Minibinder variants against a DUF2267 domain-containing protein

Target, a DUF2267 domain-containing protein: MEQVIARIASAAGISEDLAMTAVKIILNFLSKEAPEDKMNMLVEALGAQPLMESAAETEESGGGLLGGLMGGMGGMGGAMAALNQLTSEGLSMGEIQTVASELITVAKENADDSLVDDVVNSVPALRQIL

Starting binder, 86 residues: SLERERIRTIRHIEGAIEMYEIVAQKVESTAREIVEAARAGDPERLEDAIESHEEGLEILEDIKAYIKADKEVLKAIEEAIRRANS

Computed backbone of the complex, before any changes:
């Protein structure tokens, strides 16, 4: 996982700490939106289980008024909450797109393309920004 | 603090506007794909382009709703700041 974070950080032009934080937020978002069994297989293939445990702790502290409001406003609630978390960490939209794209590329190197495609296709927000 | 929340809310609005712009570019791209698929006489390509285009339009409406909500939160924060300073 450390090599994955270093690769993503290099691609996006951000620190490894910020890249790790971004990946935690994105994987946590995916775990809520994608089918649980497919997401579990993806997390295992990436060796990302320690990050997922840390992401759950971070999310508990990151909630706000917008989080609750977004949940009631249609299918984009989770995506907008993730975006708010990422922008609060200082990431630009360009950096977010690069992190997500590189994470997908790395995921396809470590798991079946069809598994990764199934996860991505279950999340309309991800399809539209990639 | 209220000022910190104000700044955070502004950043969220800016990020949502950027996302809107990205999706709007995708919607423009799928509109062109519809025309190209129709000219090629390719019904599967045409159907895929229409579905992607309609998905993008729905997402744009959702993002607009979230920006409107963010702006209402910002207005409430700014009013609270005025009351605290009066």
């Amino acid at each position: 996982m450390e090599q994955v974070i270093a690769r993503i950080a290099s691609a996006a032009g951000i620190s490894e700490d910020l890249a790790m934080t971004a990946v935690k937020i994105i994987l946590n978002f995916l775990s809520k939106e994608a089918p649980e069994d497919k997401m579990n297989m993806l997390v295992e293939a990436l060796g990302a289980q320690p990050l997922m445990e840390s992401a759950a702790e971070t999310e508990e502290s990151g909630g706000g008024l917008l989080g609750g409001l977004m949940g009631g406003m249609g299918g984009m609630g989770g995506a907008m909450a993730a975006l708010n978390q990422l922008t609060s960490e200082g990431l630009s939209m360009g950096e977010i797109q690069t992190v997500a794209s590189e994470l997908i590329t790395v995921a396809k190197e470590n798991a079946d393309d069809s598994l990764v495609d199934d996860v991505v296709n279950s999340v309309p927000a991800l399809r539209q920004i990639l | 603090s209220l000022e910190r929340e104000r700044i955070r809310t502004i950043r969220h609005i800016e990020g949502a506007i950027e996302m809107y712009e990205i999706v709007a570019q995708k919607v423009e791209s799928t509109a062109r794909e519809i025309v190209e698929a129709a000219r090629a006489g390719d019904p599967e390509r045409l159907e895929d382009a229409i579905e992607s285009h309609e998905e993008g339009l729905e997402i744009l409406e959702d993002i607009k709703a979230y920006i409107k909500a963010d702006k209402e939160v910002l207005k409430a924060i700014e009013e609270a700041i005025r009351r605290a300073n009066s």

The site is mostly helical. Target L66, M70, M76, M80, L83, M93 and I129 supply hydrophobic surface, while target N84, T87, S88, R127 and Q128 offer polar groups. The binder faces it with helix 1, which carries the edited positions up to 26, and helix 2, which carries those from 51 onward. All structures and outcomes here are computed, and none rests on a binding measurement. Edits always refer to the binder, and each mutant is built on the best design so far.

1. R8T, Y66Q, A69V. Binder R8 grazes target S88, Y66 lies against target M70, M73, M76, G77 and M80, and A69 meets target M73. Once these edits are made, binding is expected to stay about level with the start. Q66 keeps only target M80, and V69 has no stable partner. New contacts from binder M19 and I63 may compensate for the missing ring. The starting design stays.

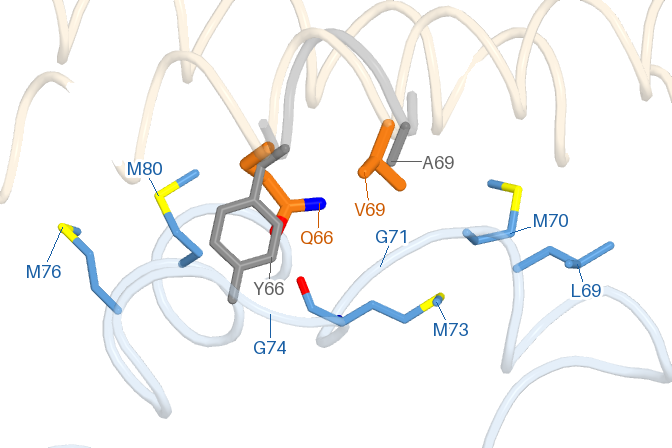
Y66Q and A69V near target M70, M73, M76 and M80, with old side chains gray, new ones orange and target residues blue. Each close-up shows one of several predicted models, with close polar atoms joined by dashes; the text follows the consensus of the predictions, so the two can differ.

2. H12N, E55N, D62M. Binder H12 touches target L66 and N84 and hydrogen-bonds to S88, E55 forms a salt bridge with target R127, and D62 rests on target M76. With these edits, the binder is predicted to bind far less avidly. No reliable complex emerges, so losing the salt bridge or the histidine ring is only a possible cause.

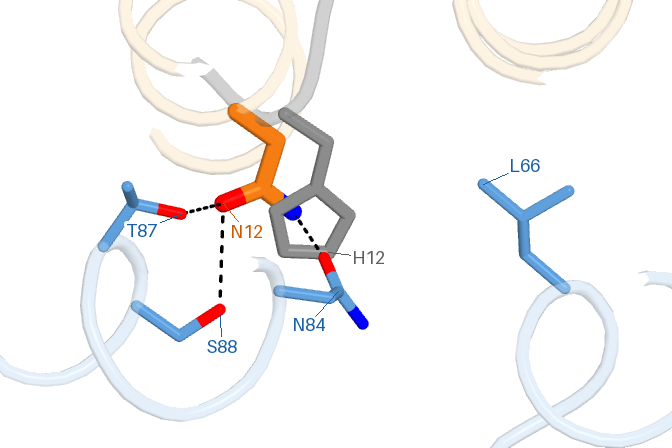
H12N beside target L66, N84, T87 and S88.

3. M19Y, D70A. Binder M19 sits among target M76, L83 and I129, and D70 lies against target L66. When it comes to this pair, predicted binding gets much better. Y19 adds target M80 and M93 and a hydrogen bond to the A125 backbone, while A70 only brushes target L66 and L69. Fuller packing and removing a charge beside a leucine could both help. Both edits are carried forward.

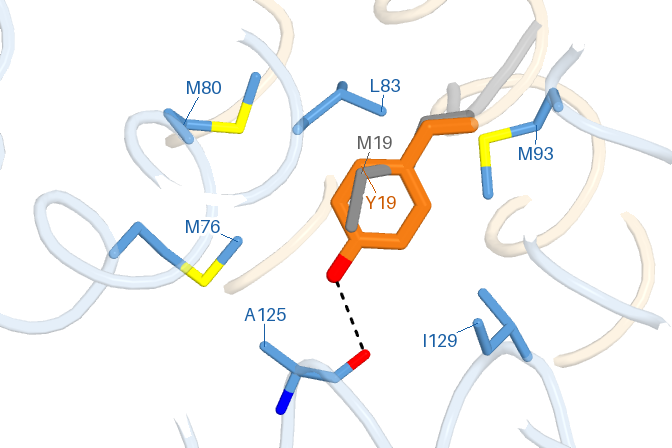
M19Y among target M76, M80, L83, M93, A125 and I129.

4. R8Y, K26Y, I77M. Binder R8 skims target S88, K26 hydrogen-bonds to the target R127 backbone, and I77 touches target L65. The modelled consequence for complex formation is a loss. Y26 still bonds to target R127 and adds Q128, and the other two keep their partners. Contacts lapse between binder E5 and target L65 and between binder I59 and target Q128, perhaps reflecting a poorer fit.

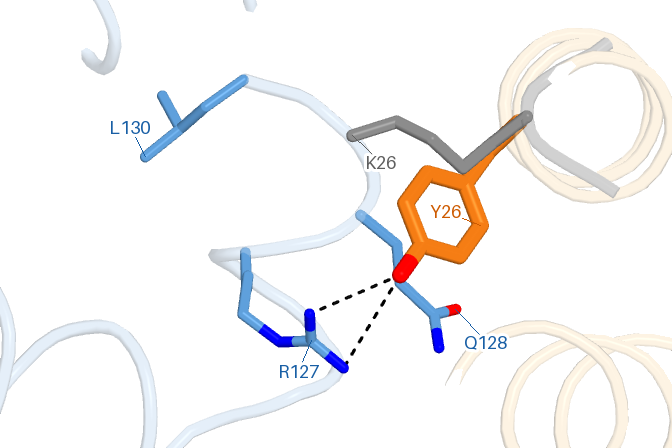
K26Y beside target R127, Q128 and L130.

5. H12F, Y19M, K26R. Binder H12 now touches target L66, M80, L83 and N84, Y19 bonds to the target A125 backbone, and K26 to that of target R127. These edits are predicted to leave the binder holding about as tightly. F12 adds target M70, M19 keeps only target M80 and I129, and R26 trades its bond for contact with target Q128. Gains and losses may cancel, and nothing is kept.

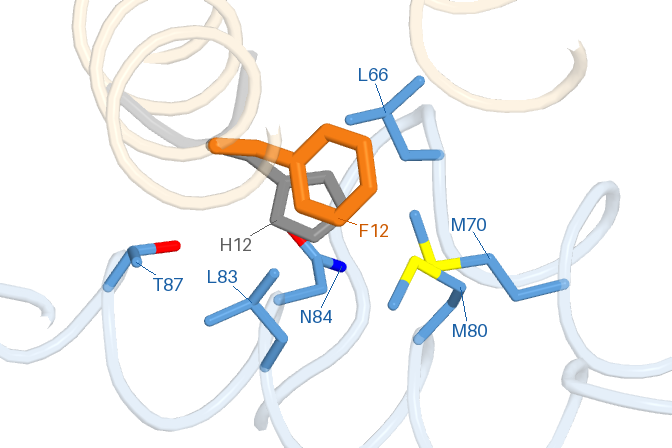
H12F among target L66, M70, M80, L83 and N84.

6. H12T, K26E, A69Y. Binder H12 and K26 start as in mutant 5, and A69 touches target L69. The computed affinity trails that of the best design so far by a wide margin. T12 hydrogen-bonds to target N84 and T87 but gives up M80 and L83. E26 loses the backbone bond, and Y69 reaches target L66 and L69. The new polar bonds may be poor compensation for lost hydrophobic packing.

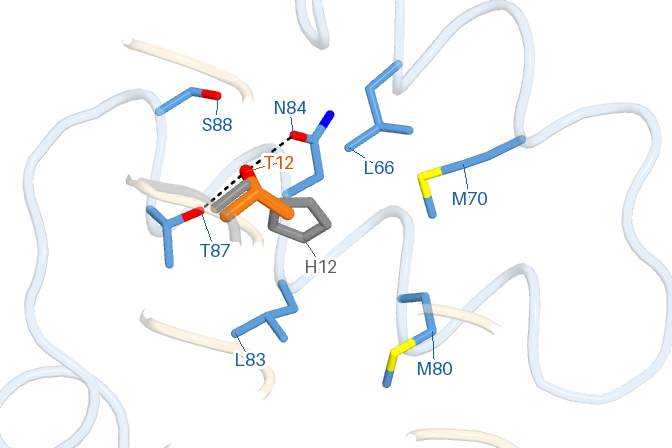
H12T near target L66, M80, L83, N84 and T87.

7. E5R, Y19W, I59K. Binder E5 touches target L65, Y19 fills the patch around target M80 and M93, and I59 meets target M76, P124 and Q128. Once this mutant is considered, binding is expected to fall sharply. Its placement is too uncertain to read contacts. Tryptophan may be too bulky, and lysine would bring a charge onto largely nonpolar surface.

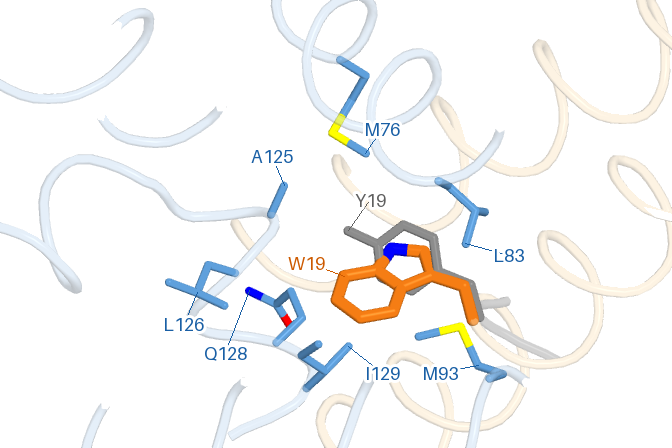
Y19W, laid onto the earlier design's pose, near target M76, L83, M93, A125 and I129.

8. R11G, E18T, V73M. Binder R11 grazes target T87 and S88, E18 hydrogen-bonds to the target M93 backbone, and V73 touches target L66 and L69. With these edits, the modelled binder may well bind far less avidly. There is no trustworthy bound structure to explain why, though glycine can weaken a helix and threonine may be too short for the backbone bond.

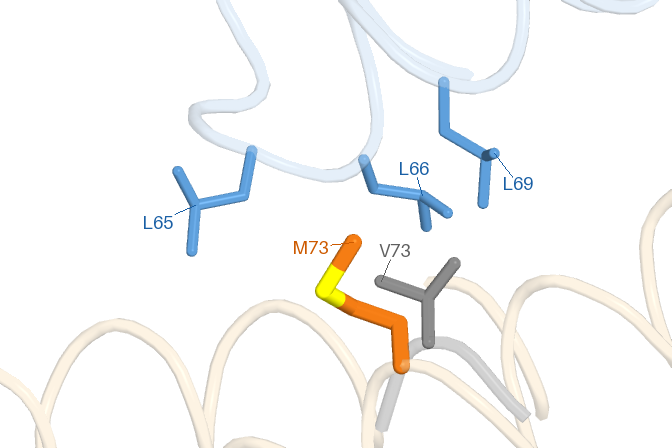
V73M beside target L65, L66 and L69.

9. H12F, Y19M, I59V. Binder H12 and Y19 share target M80 and L83, and I59 touches target M76, P124 and Q128. For this combination, predicted binding gets better. F12 adds target M70, M19 contacts target M80, M93, A125 and I129, and V59 keeps only target M76. Binder S52 and E55 gain contacts with target Q128. Mutant 5 shares the first two edits, so the difference presumably lies in shortening position 59, retaining K26, or both. All three edits are carried forward.

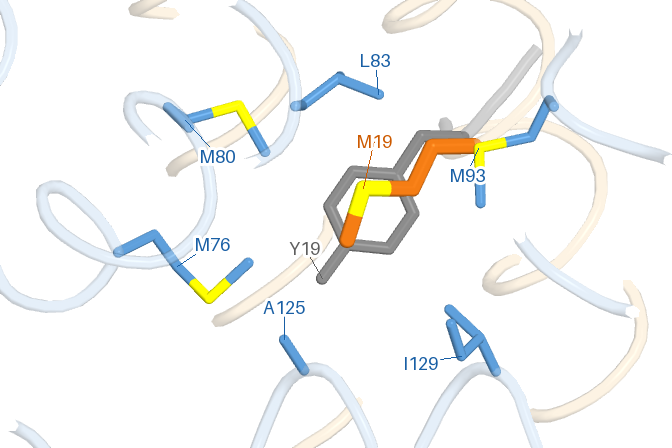
Y19M among target M80, M93, A125 and I129.

10. E55I, V59Q, V73Y. Binder E55 pairs with target R127 and hydrogen-bonds to Q128, V59 touches target M76, and V73 meets target L66 and L69. The predicted result for complex formation is a loss. I55 only skims target P124 and R127, Q59 bonds to target Q128, and Y73 lies on target L65 and L66. The new hydrogen bond may not make up for the missing salt bridge.

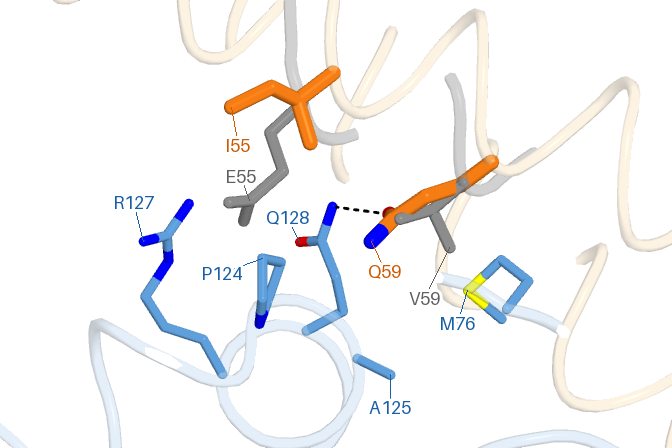
V59Q and E55I near target M76, P124, R127 and Q128.

11. R8I, D62E. Binder R8 now hydrogen-bonds to target S88, and D62 rests on target M76. In the prediction, these edits leave binding about as tight. I8 leans on target S88, and E62 adds hydrogen bonds to the target backbone at G75 and M76. Either these bonds matter little or the changes offset each other. Neither edit is kept.

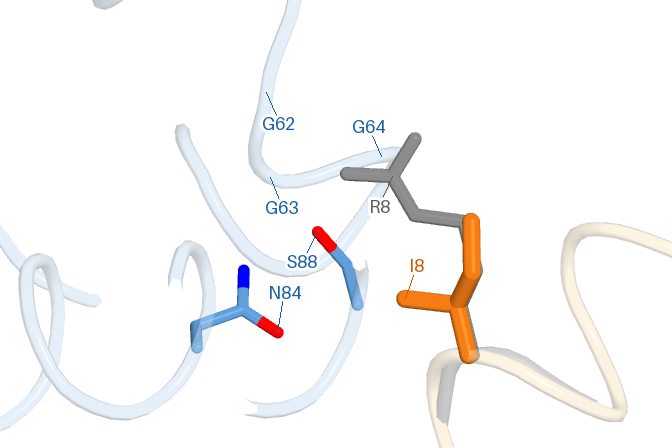
R8I near target G64, N84 and S88.

12. F12N, M19W, K26R. Binder F12 covers target L66, M70, M80, L83 and N84, M19 meets target M80, M93, A125 and I129, and K26 touches target Q128. The predicted affinity falls far behind that of the best design so far. N12 bonds to target N84, T87 and S88 but loses most of the ring's packing, and R26 stays on target Q128. W19 adds target A79 and L83, while binder I22 and V23 lose contacts. Uncovered hydrophobic surface and crowding by tryptophan are both plausible causes.

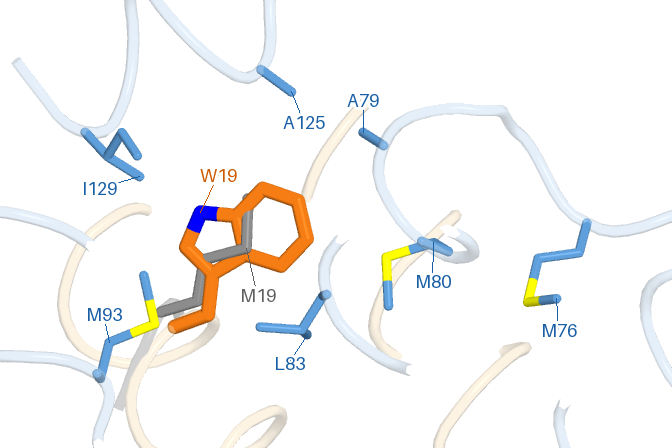
M19W among target A79, M80, L83, M93, A125 and I129.

13. E18R, D62T. Binder E18 bonds to the target M93 backbone, and D62 touches target M76. Once both are replaced, binding is expected to decrease. Each new residue keeps its neighbour, but the backbone bond disappears and binder M19 loses target M80 and A125. Glutamate probably accepts a hydrogen bond there, which an arginine side chain cannot do.

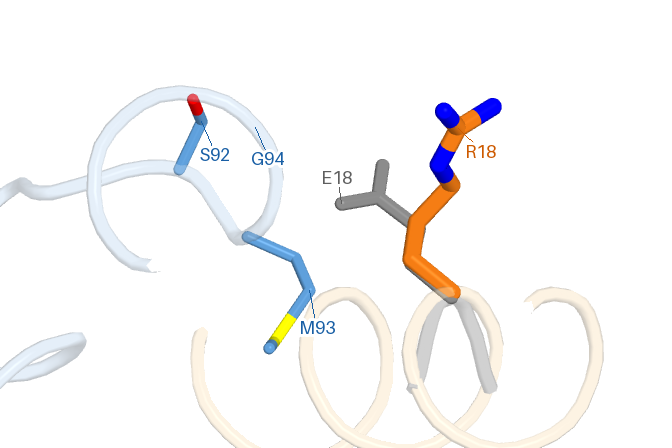
E18R beside target S92, M93 and G94.

14. R8I, Y20H, V73A. Binder R8 bonds to target S88, Y20 has no lasting target contact, and V73 touches target L66 and L69. With these edits, the binder is predicted to bind more avidly. I8 rests on target S88, neither H20 nor A73 holds a stable contact, and binder S52 gains another hydrogen bond to target Q128. These contacts do not clearly explain the gain, and R8I also appears in the level mutant 11. All three edits are carried forward.

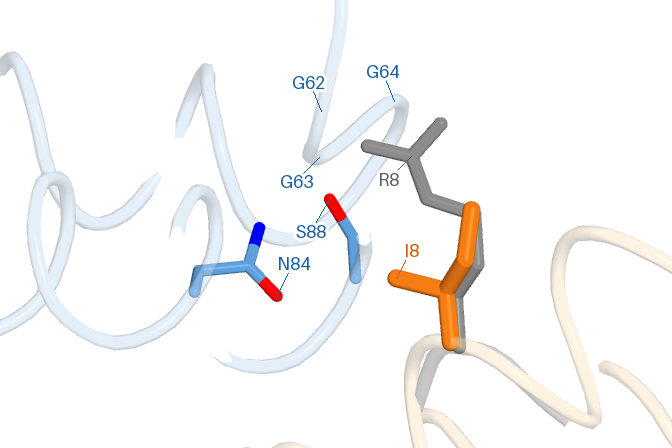
R8I with target G62, G63, G64, N84 and S88.

15. E51K, D62S, Y66F. Binder E51 grazes target R127, D62 touches target M76, and Y66 lies on target M70, M73 and M80. As for this set, modelled binding stays about where it is. K51 puts a positive charge near target R127, S62 keeps target M76, and F66 spreads over target L69, M70, M76, G77 and M80. Broader packing may offset the repulsion. The edits are not kept.

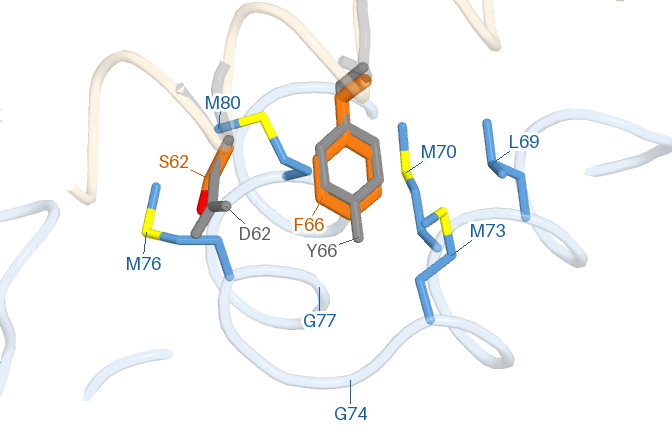
Y66F and D62S near target L69, M70, M73, M76 and M80.

16. K26Q, E55Q, G56Q. Binder K26 touches target Q128, E55 engages target P124, R127 and Q128, and G56 just reaches target Q128. The computed affinity trails far behind that of the best design so far. No dependable complex is available to inspect. Neutral Q55 cannot form the salt bridge, and a side chain at binder position 56 may crowd target Q128.

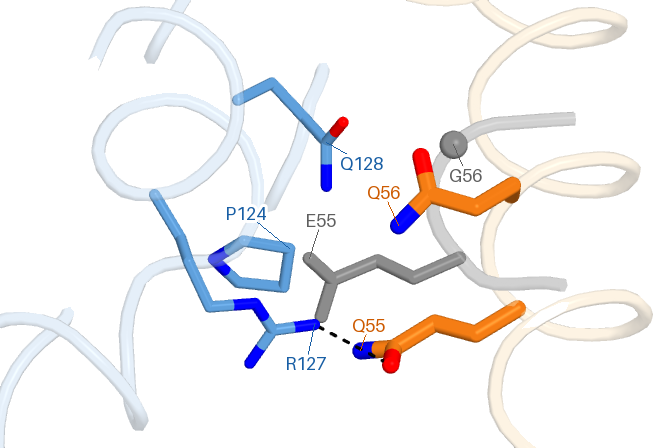
E55Q and G56Q beside target P124, R127 and Q128.

The best design overall is mutant 14, which differs from the start by R8I, H12F, Y20H, I59V, D70A and V73A. It is predicted to bind far better than the start, and its interface is modelled with confidence.

Final binder: SLERERIITIRFIEGAIEMHEIVAQKVESTAREIVEAARAGDPERLEDAIESHEEGLEVLEDIKAYIKAAKEALKAIEEAIRRANS

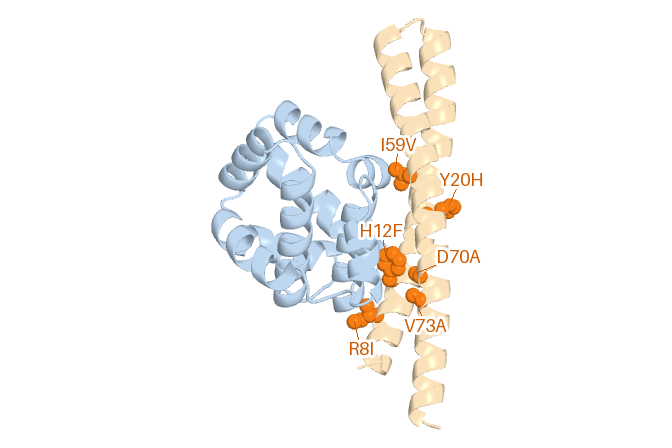
The whole final complex, with the target pale blue, the binder pale orange and side chains that differ from the start as orange spheres.

Because edits always come in groups, the preference at each position is an inference. On helix 1, the predictions favor hydrophobic coverage: F12 over target L66, M70, M80 and L83, and binder M19 and I22 against target M93 and I129. Tyrosine also suits position 19. Tryptophan there, or a small polar residue at 12, appears only in mutants with much weaker predicted binding.

The predictions also favor two glutamates, binder E18 at the target M93 backbone and binder E55 at target R127 and Q128. Every mutant replacing either fares worse. Binder K26 and S52 also hold target Q128, and a compact nonpolar residue at 59, such as valine, appears to suit target M76 better than lysine or glutamine does.

Binder positions 8, 62 and 66 seem more tolerant, although an aromatic ring at 66 covers more of the target's methionines. At 73, the predictions favor a small side chain over methionine or tyrosine. Above all, they favor keeping both acidic anchors and avoiding any trade of hydrophobic packing at position 12 for extra hydrogen bonds.